# Reading a minibinder interface, mutation by mutation

The starting design was a 66-residue minibinder with three helices, and the model could not settle on how it sat against its target, a Complex 1 LYR protein domain-containing protein from Endopterygota.

Target sequence: MSTRRQAIVLYRNLLRESEKLPSYNFRMYAARKIRDTFRANKTIRDFEEIDRQMATGKQNLELIRRQVIIGHLYTTEKLVIENKKTLKPSDD

Starting binder: SPEYEAMSISELEENIRNAEELIRKLERFSRRTSDELVAEDARELAGIGQALLAEARAVLARKRAQ

Here is the predicted structure of the unmutated complex.
Amino acid sequence: MSTRRQAIVLYRNLLRESEKLPSYNFRMYAARKIRDTFRANKTIRDFEEIDRQMATGKQNLELIRRQVIIGHLYTTEKLVIENKKTLKPSDD
Amino acid sequence: SPEYEAMSISELEENIRNAEELIRKLERFSRRTSDELVAEDARELAGIGQALLAEARAVLARKRAQ
Repeated sequence: MSTRRQAIVLYRNLLRESEKLPSYNFRMYAARKIRDTFRANKTIRDFEEIDRQMATGKQNLELIRRQVIIGHLYTTEKLVIENKKTLKPSDD
Repeated sequence: SPEYEAMSISELEENIRNAEELIRKLERFSRRTSDELVAEDARELAGIGQALLAEARAVLARKRAQ
């Protein structure tokens, strides 16, 4: 698979995972950053720099996947936290 | 931010309330979890949320001044 095809697949995976984020603001931010980064990277001709950007993109994909997992855990915590009578919040 | 500029004052106010609540919950979650990697991720999300909140507040203030 060519480097250009690999970049397109990574871009699609990043967008797909970002749609799973739990809030509009985070989905909007992630999609904006992904599109801006892909657009900026289209003009890069240096193969070493392209490889660095591909590695960064893969790291960002894993970060987004972890943030989606946190969103699911947060949803469970959100229900418990929203019941003011059953929890003492930690000192804010 | 073209997304916030497209919102009405009422929509921005609701977005801001929701963002404030989400940030509080993320920060509380980060203090209560025993997994430091998860806590760091939650703090990073809260920081991104704070930056987006600042953008939304700036747009709201401008629209109210019109």

Every structure and binding outcome here was computed by a model, and none was measured. A script chose the mutations and applied each set to the best design so far. Mutated positions always belong to the binder.

## 1. L45->V

L45->V scored below the starting design. The mutation swapped a leucine in the third helix for a shorter, beta-branched side chain. Neither version could be placed reliably on the target, so no contact explained the drop, and leucine stayed.

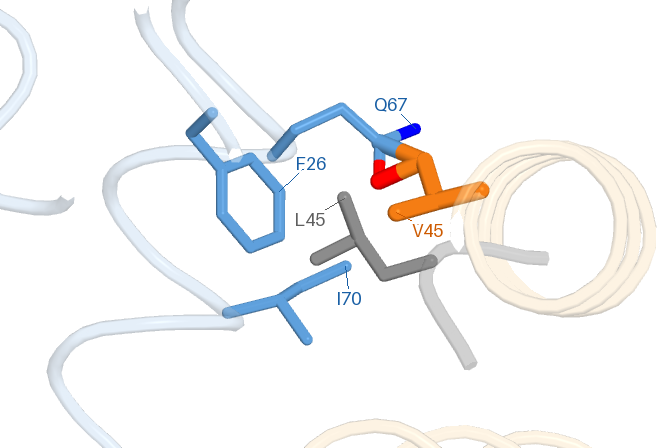
L45->V, with the old side chain in gray, the new one in orange, and target residues F26, Q67 and I70 in blue. Each close-up shows one of several predicted models, with close polar atoms joined by dashes; the text follows the consensus of the predictions, so the two can differ.

## 2. R32->K/D41->P

R32->K/D41->P was predicted to weaken binding and was dropped. Lysine preserved a positive charge in the second helix, while proline removed a negative one from the third. Proline tends to disrupt helices, making it a plausible culprit, but the mutations came together and the binder's placement remained uncertain.

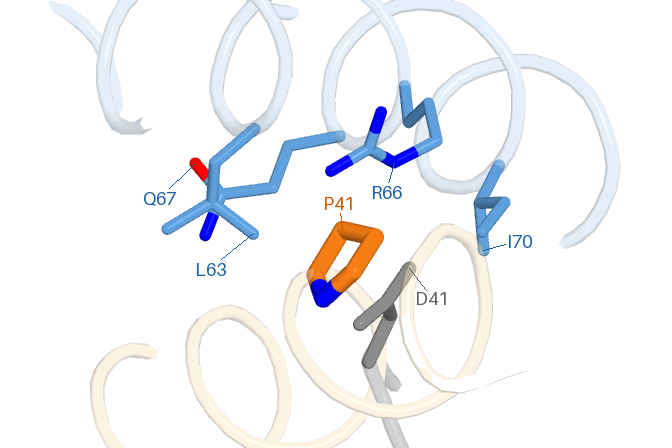
D41->P, shown with target residues L63, R66, Q67 and I70.

## 3. L22->Y/V38->L

With L22->Y/V38->L, the binder was predicted to bind more tightly, and it became the best design so far. It also took up a well-defined position. Y22, in the second helix, lay against the target's P22, S23 and F26, while L38, in the third, only grazed the target's I70 and L73. The broad tyrosine ring may have helped seat the binder, although neither mutation was tested alone.

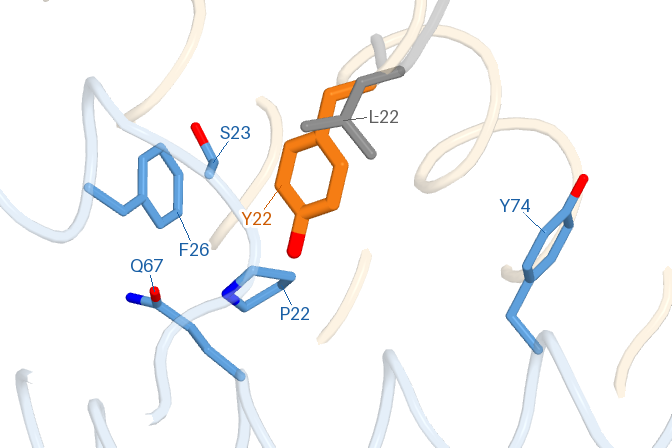
L22->Y beside target residues P22, S23, F26, Q67 and Y74.

## 4. Y22->K/L45->N

Y22->K/L45->N scored far below the best design so far and was discarded. Y22 had covered the target's P22, S23 and F26, and L45 had rested on its F26 and Q67. With lysine and asparagine there, the binder no longer had a dependable position, perhaps because polar side chains were poor partners for the nonpolar ring of F26.

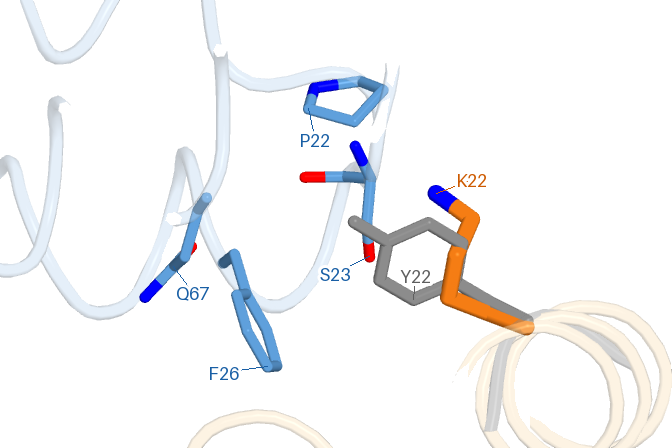
Y22->K laid onto the earlier design's pose, with target residues P22, S23, F26 and Q67.

## 5. M7->Y

The single mutation M7->Y was predicted to diminish binding. Methionine, in the loop after the first helix, had leaned on the target's Y24, whereas the tyrosine variant could not be placed with confidence. A large, rigid ring may have fitted less easily than the flexible methionine, which was kept.

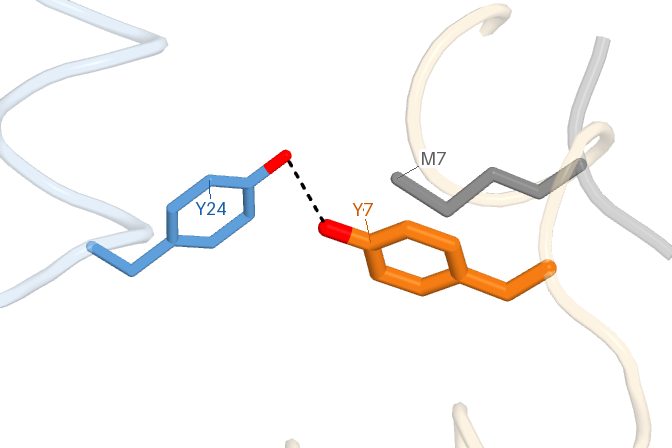
M7->Y next to the target's Y24.

## 6. F29->Y/L45->W

F29->Y/L45->W was predicted to strengthen binding greatly, and both mutations were carried forward. W45 retained leucine's contacts with the target's F26 and Q67 and also reached its L21 and L63. In the second helix, the binder's Y29 still met the target's I70 and L73 but no longer its Y74. The binder's L52 also lost touch with target F26. The large indole probably filled a hydrophobic patch more completely, though the gain belonged to the pair.

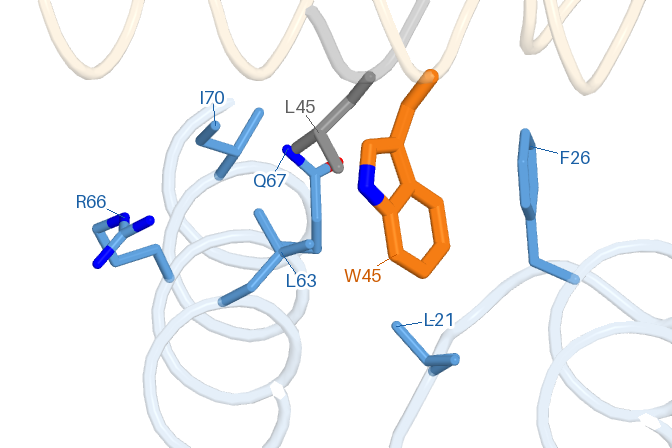
L45->W among target residues L21, F26, L63, R66, Q67 and I70.

## 7. Y22->A/W45->S

The design carrying Y22->A/W45->S was predicted to bind far more weakly. A22 lost the target's P22, S23 and F26 and merely brushed its Y74, while S45 kept only F26 of tryptophan's partners. The binder shifted: its D41 met target I70 and its E55 formed a salt bridge with target R32, but its Y29 left target I70, and its L37 and L38 left target R66. The new contacts apparently could not replace the missing rings, and the pair was dropped.

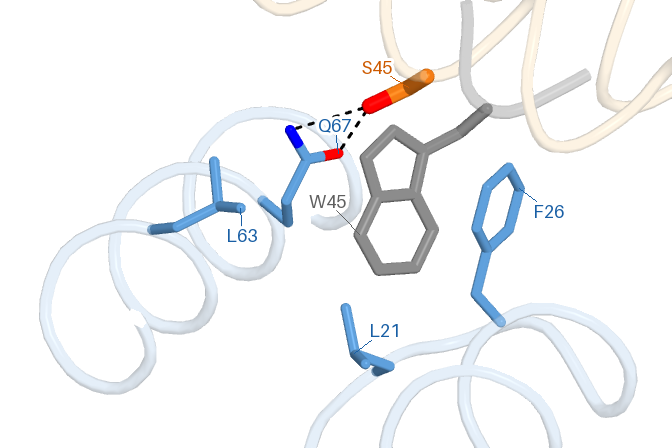
W45->S with target residues L21, F26, L63 and Q67.

## 8. L52->G

On its own, L52->G scored far below the best design so far. This third-helix leucine had nestled against the target's N25 and Y29, and without it the binder's placement became uncertain. Glycine offers no side chain for packing and also destabilizes helices, so either effect could have contributed. Leucine stayed.

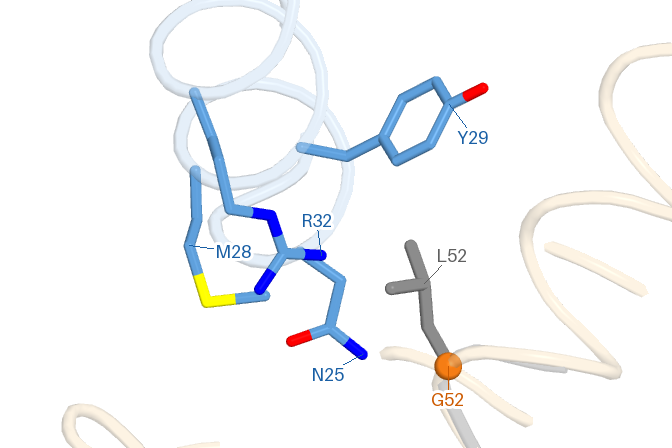
L52->G laid onto the earlier design's pose, with target residues N25, M28, Y29 and R32.

## 9. R28->H/W45->D

R28->H/W45->D was predicted to diminish binding sharply and was set aside. In the second helix, H28 lost arginine's salt bridge to the target's D92. D45 still touched the target's F26 and Q67, even hydrogen bonding to the latter, but no longer reached its L21 or L63. The binder's D41 gained target I70, while its L26 lost target F26 and its L37 and L38 lost target R66. A small charged group was probably a poor substitute for the indole, though its effect was not isolated.

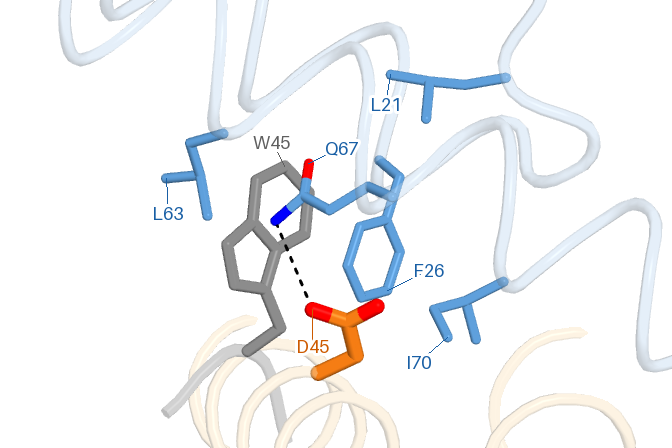
W45->D amid target residues L21, F26, L63, Q67 and I70.

## 10. R31->K

R31->K left predicted binding about the same and was not adopted. The second-helix arginine had formed a salt bridge with D92, the last residue of the target sequence, whereas lysine found no lasting partner. Chain ends are often mobile, which may be why that pairing was worth little.

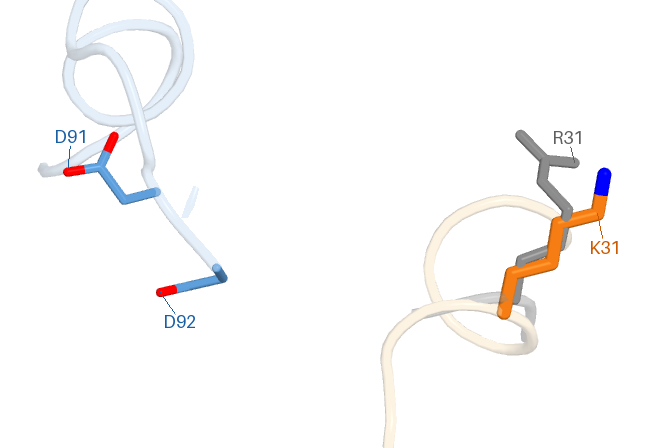
R31->K near the target's D91 and D92.

## 11. K25->F

K25->F was predicted to boost binding substantially, giving a new best design so far. Lysine, in the second helix, had rested only on the target's Y74. Phenylalanine kept that contact and spread across the target's I70, L73 and E77 as well. Here the gain could be assigned to a single mutation, most likely because a flat, nonpolar ring covered this largely hydrophobic helix face better than a flexible, charged chain.

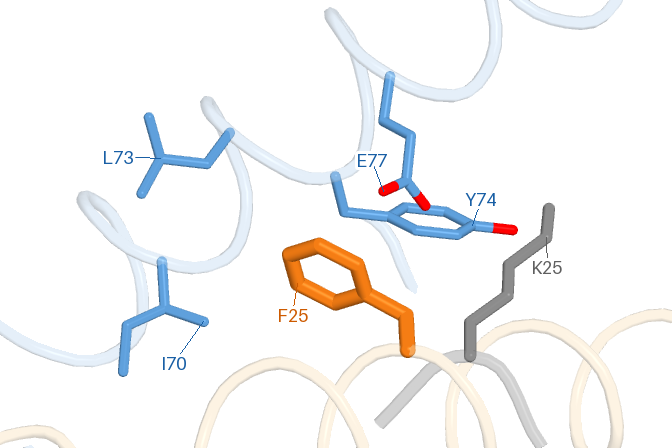
K25->F alongside target residues I70, L73, Y74 and E77.

## 12. W45->Y

W45->Y scored about level with the best design so far, so tryptophan remained. Tyrosine held on to the target's F26 and Q67 but gave up its L21 and L63. That suggested an aromatic ring against F26 and Q67 mattered more than tryptophan's extra reach, at least with the binder's F25 present.

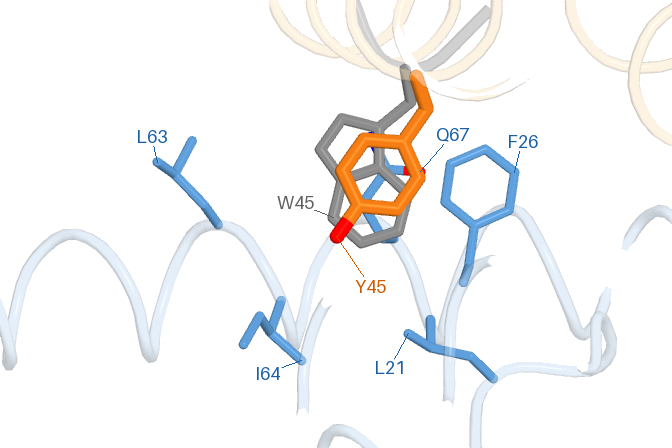
W45->Y with target residues L21, F26, L63, I64 and Q67.

## 13. N15->S/F25->Q

Together, N15->S/F25->Q were predicted to weaken binding, and neither was kept. In the second helix, S15 lost asparagine's hydrogen bond to the target's N25 and only skimmed its Y24 and N25. Q25 retained just Y74 of phenylalanine's target partners. Elsewhere, the binder's Y22 gained target G71 and a hydrogen bond to the backbone of target Q67, and its I23 met target F26, while its L26, L37 and L38 lost contacts. Losing the phenyl ring was the likelier cause, given design 11.

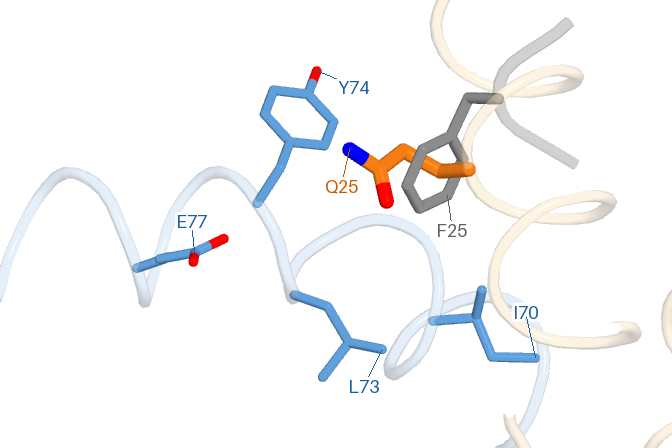
F25->Q beside target residues I70, L73, Y74 and E77.

## 14. N18->T/R28->E

Predicted binding hardly moved with N18->T/R28->E, and the pair was not carried forward. N18, in the second helix, had made only glancing contact with the target's Y74, and R28 had by now formed a salt bridge with the target's E77. Neither replacement engaged the target consistently, and the binder's F25 slipped off target I70. Once again, a salt bridge appeared dispensable.

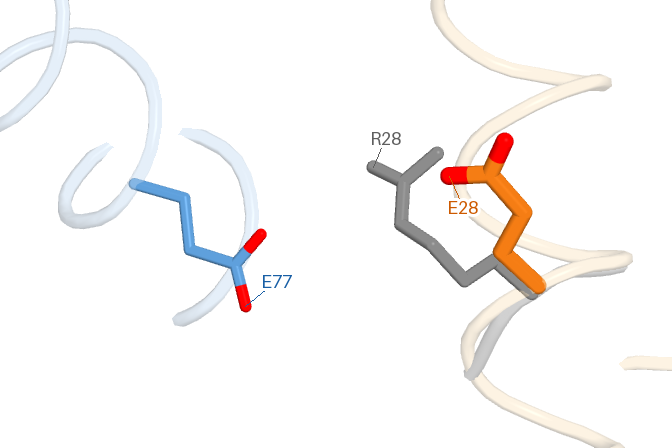
R28->E and the target's E77.

## 15. E21->L/L52->W

E21->L/L52->W was predicted to bind much more weakly and was discarded. E21, in the second helix, had lain against the target's Y74, hydrogen bonded to it and formed a salt bridge with its K78. Leucine, which cannot make those polar bonds, scarcely reached Y74. W52 kept the target's Y29 but traded its N25 for its R32, and the binder's E3 lost target M28. The missing polar bonds, the added bulk or both could have been responsible.

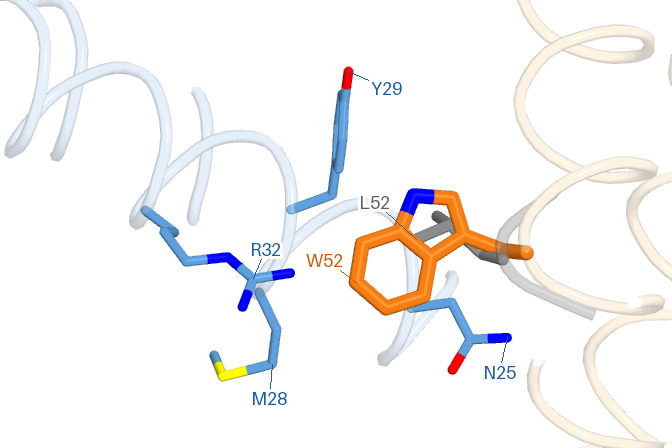
L52->W among target residues N25, M28, Y29 and R32.

## 16. N15->H/A42->S

N15->H/A42->S scored on a par with the best design so far, which stood. H15 lay against the target's Y24 and N25 in place of hydrogen bonding to N25. In the third helix, S42 hydrogen bonded to target Q67, which alanine had only brushed. The binder's W45 gained target I64, but its Y4 lost target N25 and its D41 lost a backbone hydrogen bond to target Q67. The gains and losses may have cancelled.

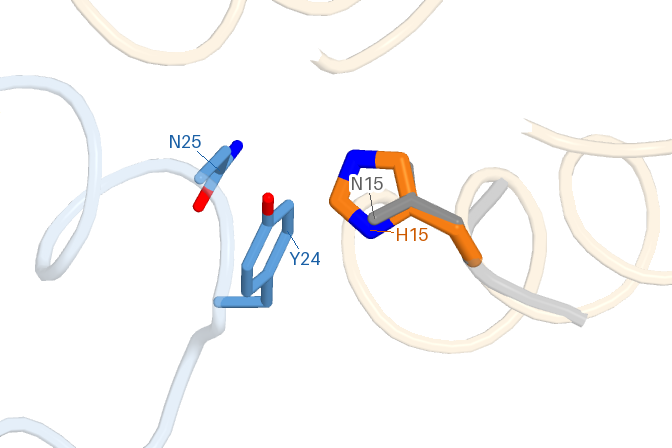
N15->H next to the target's Y24 and N25.

## 17. E3->D/Y4->H

E3->D/Y4->H made no appreciable difference to predicted binding and was not retained. These first-helix mutations preserved much of the chemistry, which probably explained the tie. D3 still touched the target's M28 and paired with its R32, while H4 kept the hydrogen bond to target N25 but lost tyrosine's packing against N25 and M28.

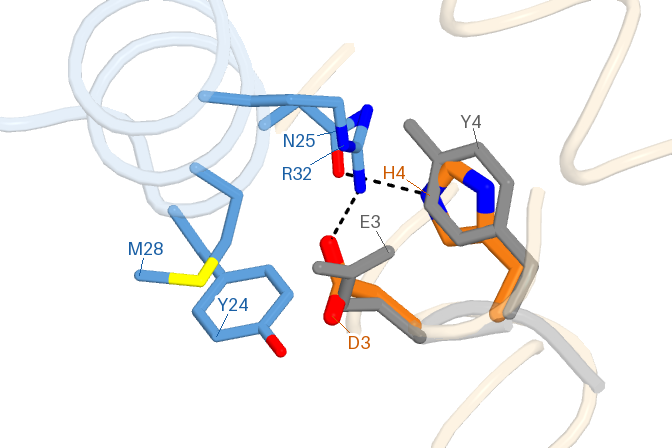
E3->D/Y4->H with target residues Y24, N25, M28 and R32.

## 18. Y29->D

Y29->D scored below the best design so far, so tyrosine stayed. Its ring had rested on the target's I70 and L73, whereas aspartate only grazed I70. The binder also lost the hydrogen bond from its E21 to target Y74, the contact of its L38 with target I70, and the backbone hydrogen bond from its D41 to target Q67. A short, charged side chain presumably suited this nonpolar surface poorly.

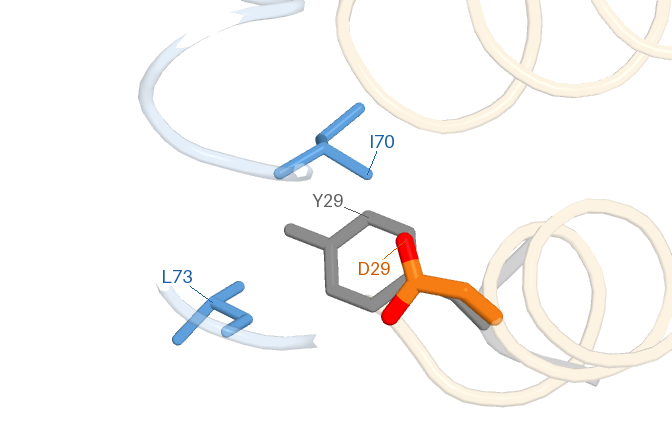
Y29->D near the target's I70 and L73.

## 19. Y4->F/M7->H

With Y4->F/M7->H, predicted binding was essentially unchanged, and the pair was not kept. Lacking the hydroxyl, F4 still touched the target's N25 but lost the hydrogen bond to it, along with the contact with target M28. H7 stayed against target Y24 and added a hydrogen bond to it. Position 7 could therefore hold a ring smaller than design 5's tyrosine, albeit in a different background.

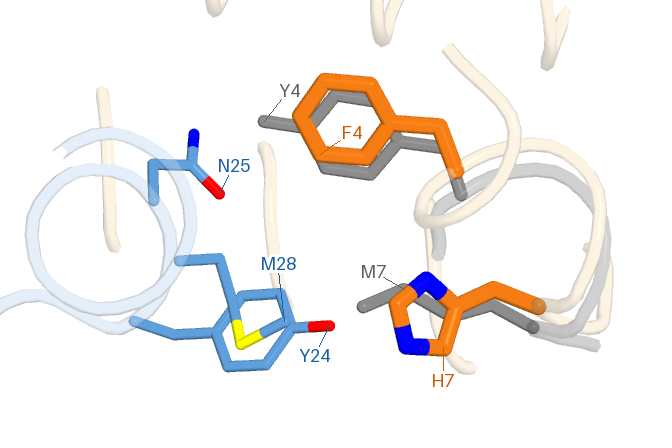
Y4->F/M7->H with target residues Y24, N25 and M28.

## What this target wants from a binder

The best design overall was design 11, carrying L22->Y/K25->F/F29->Y/V38->L/L45->W. It scored far above the start, and its interface was predicted with confidence.

Final binder: SPEYEAMSISELEENIRNAEEYIRFLERYSRRTSDELLAEDAREWAGIGQALLAEARAVLARKRAQ

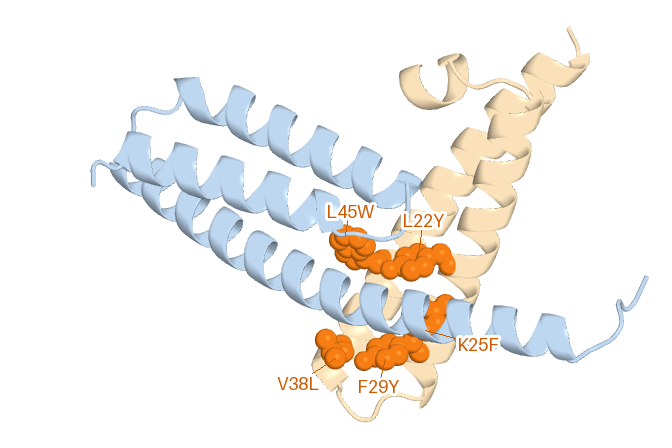
The whole final complex, with the target in pale blue, the binder in pale orange, and side chains that differ from the start as orange spheres.

The predictions favored aromatic side chains on neighbouring target surfaces. Around the target's F26, they favored tyrosine at binder position 22 and tryptophan or tyrosine at 45. Along the target's I70, L73 and Y74, they favored phenylalanine at binder position 25, the clearest single gain, with a ring beside it at 29. Leucine at binder position 52 suited the target's N25 and Y29. Glutamate at 21 may have helped through the target's Y74 and K78, though it was never changed alone.

Binder positions 3, 4, 18, 31 and 42 tolerated the substitutions tried, and the salt bridges from 28 and 31 seemed to add little. The predictions disfavored aspartate at 29, glycine at 52, valine at 45 and tyrosine at 7. More broadly, every design that traded a ring at 22, 25, 29 or 45 for a small, polar or charged nonaromatic side chain was predicted to bind more weakly, even when new hydrogen bonds appeared.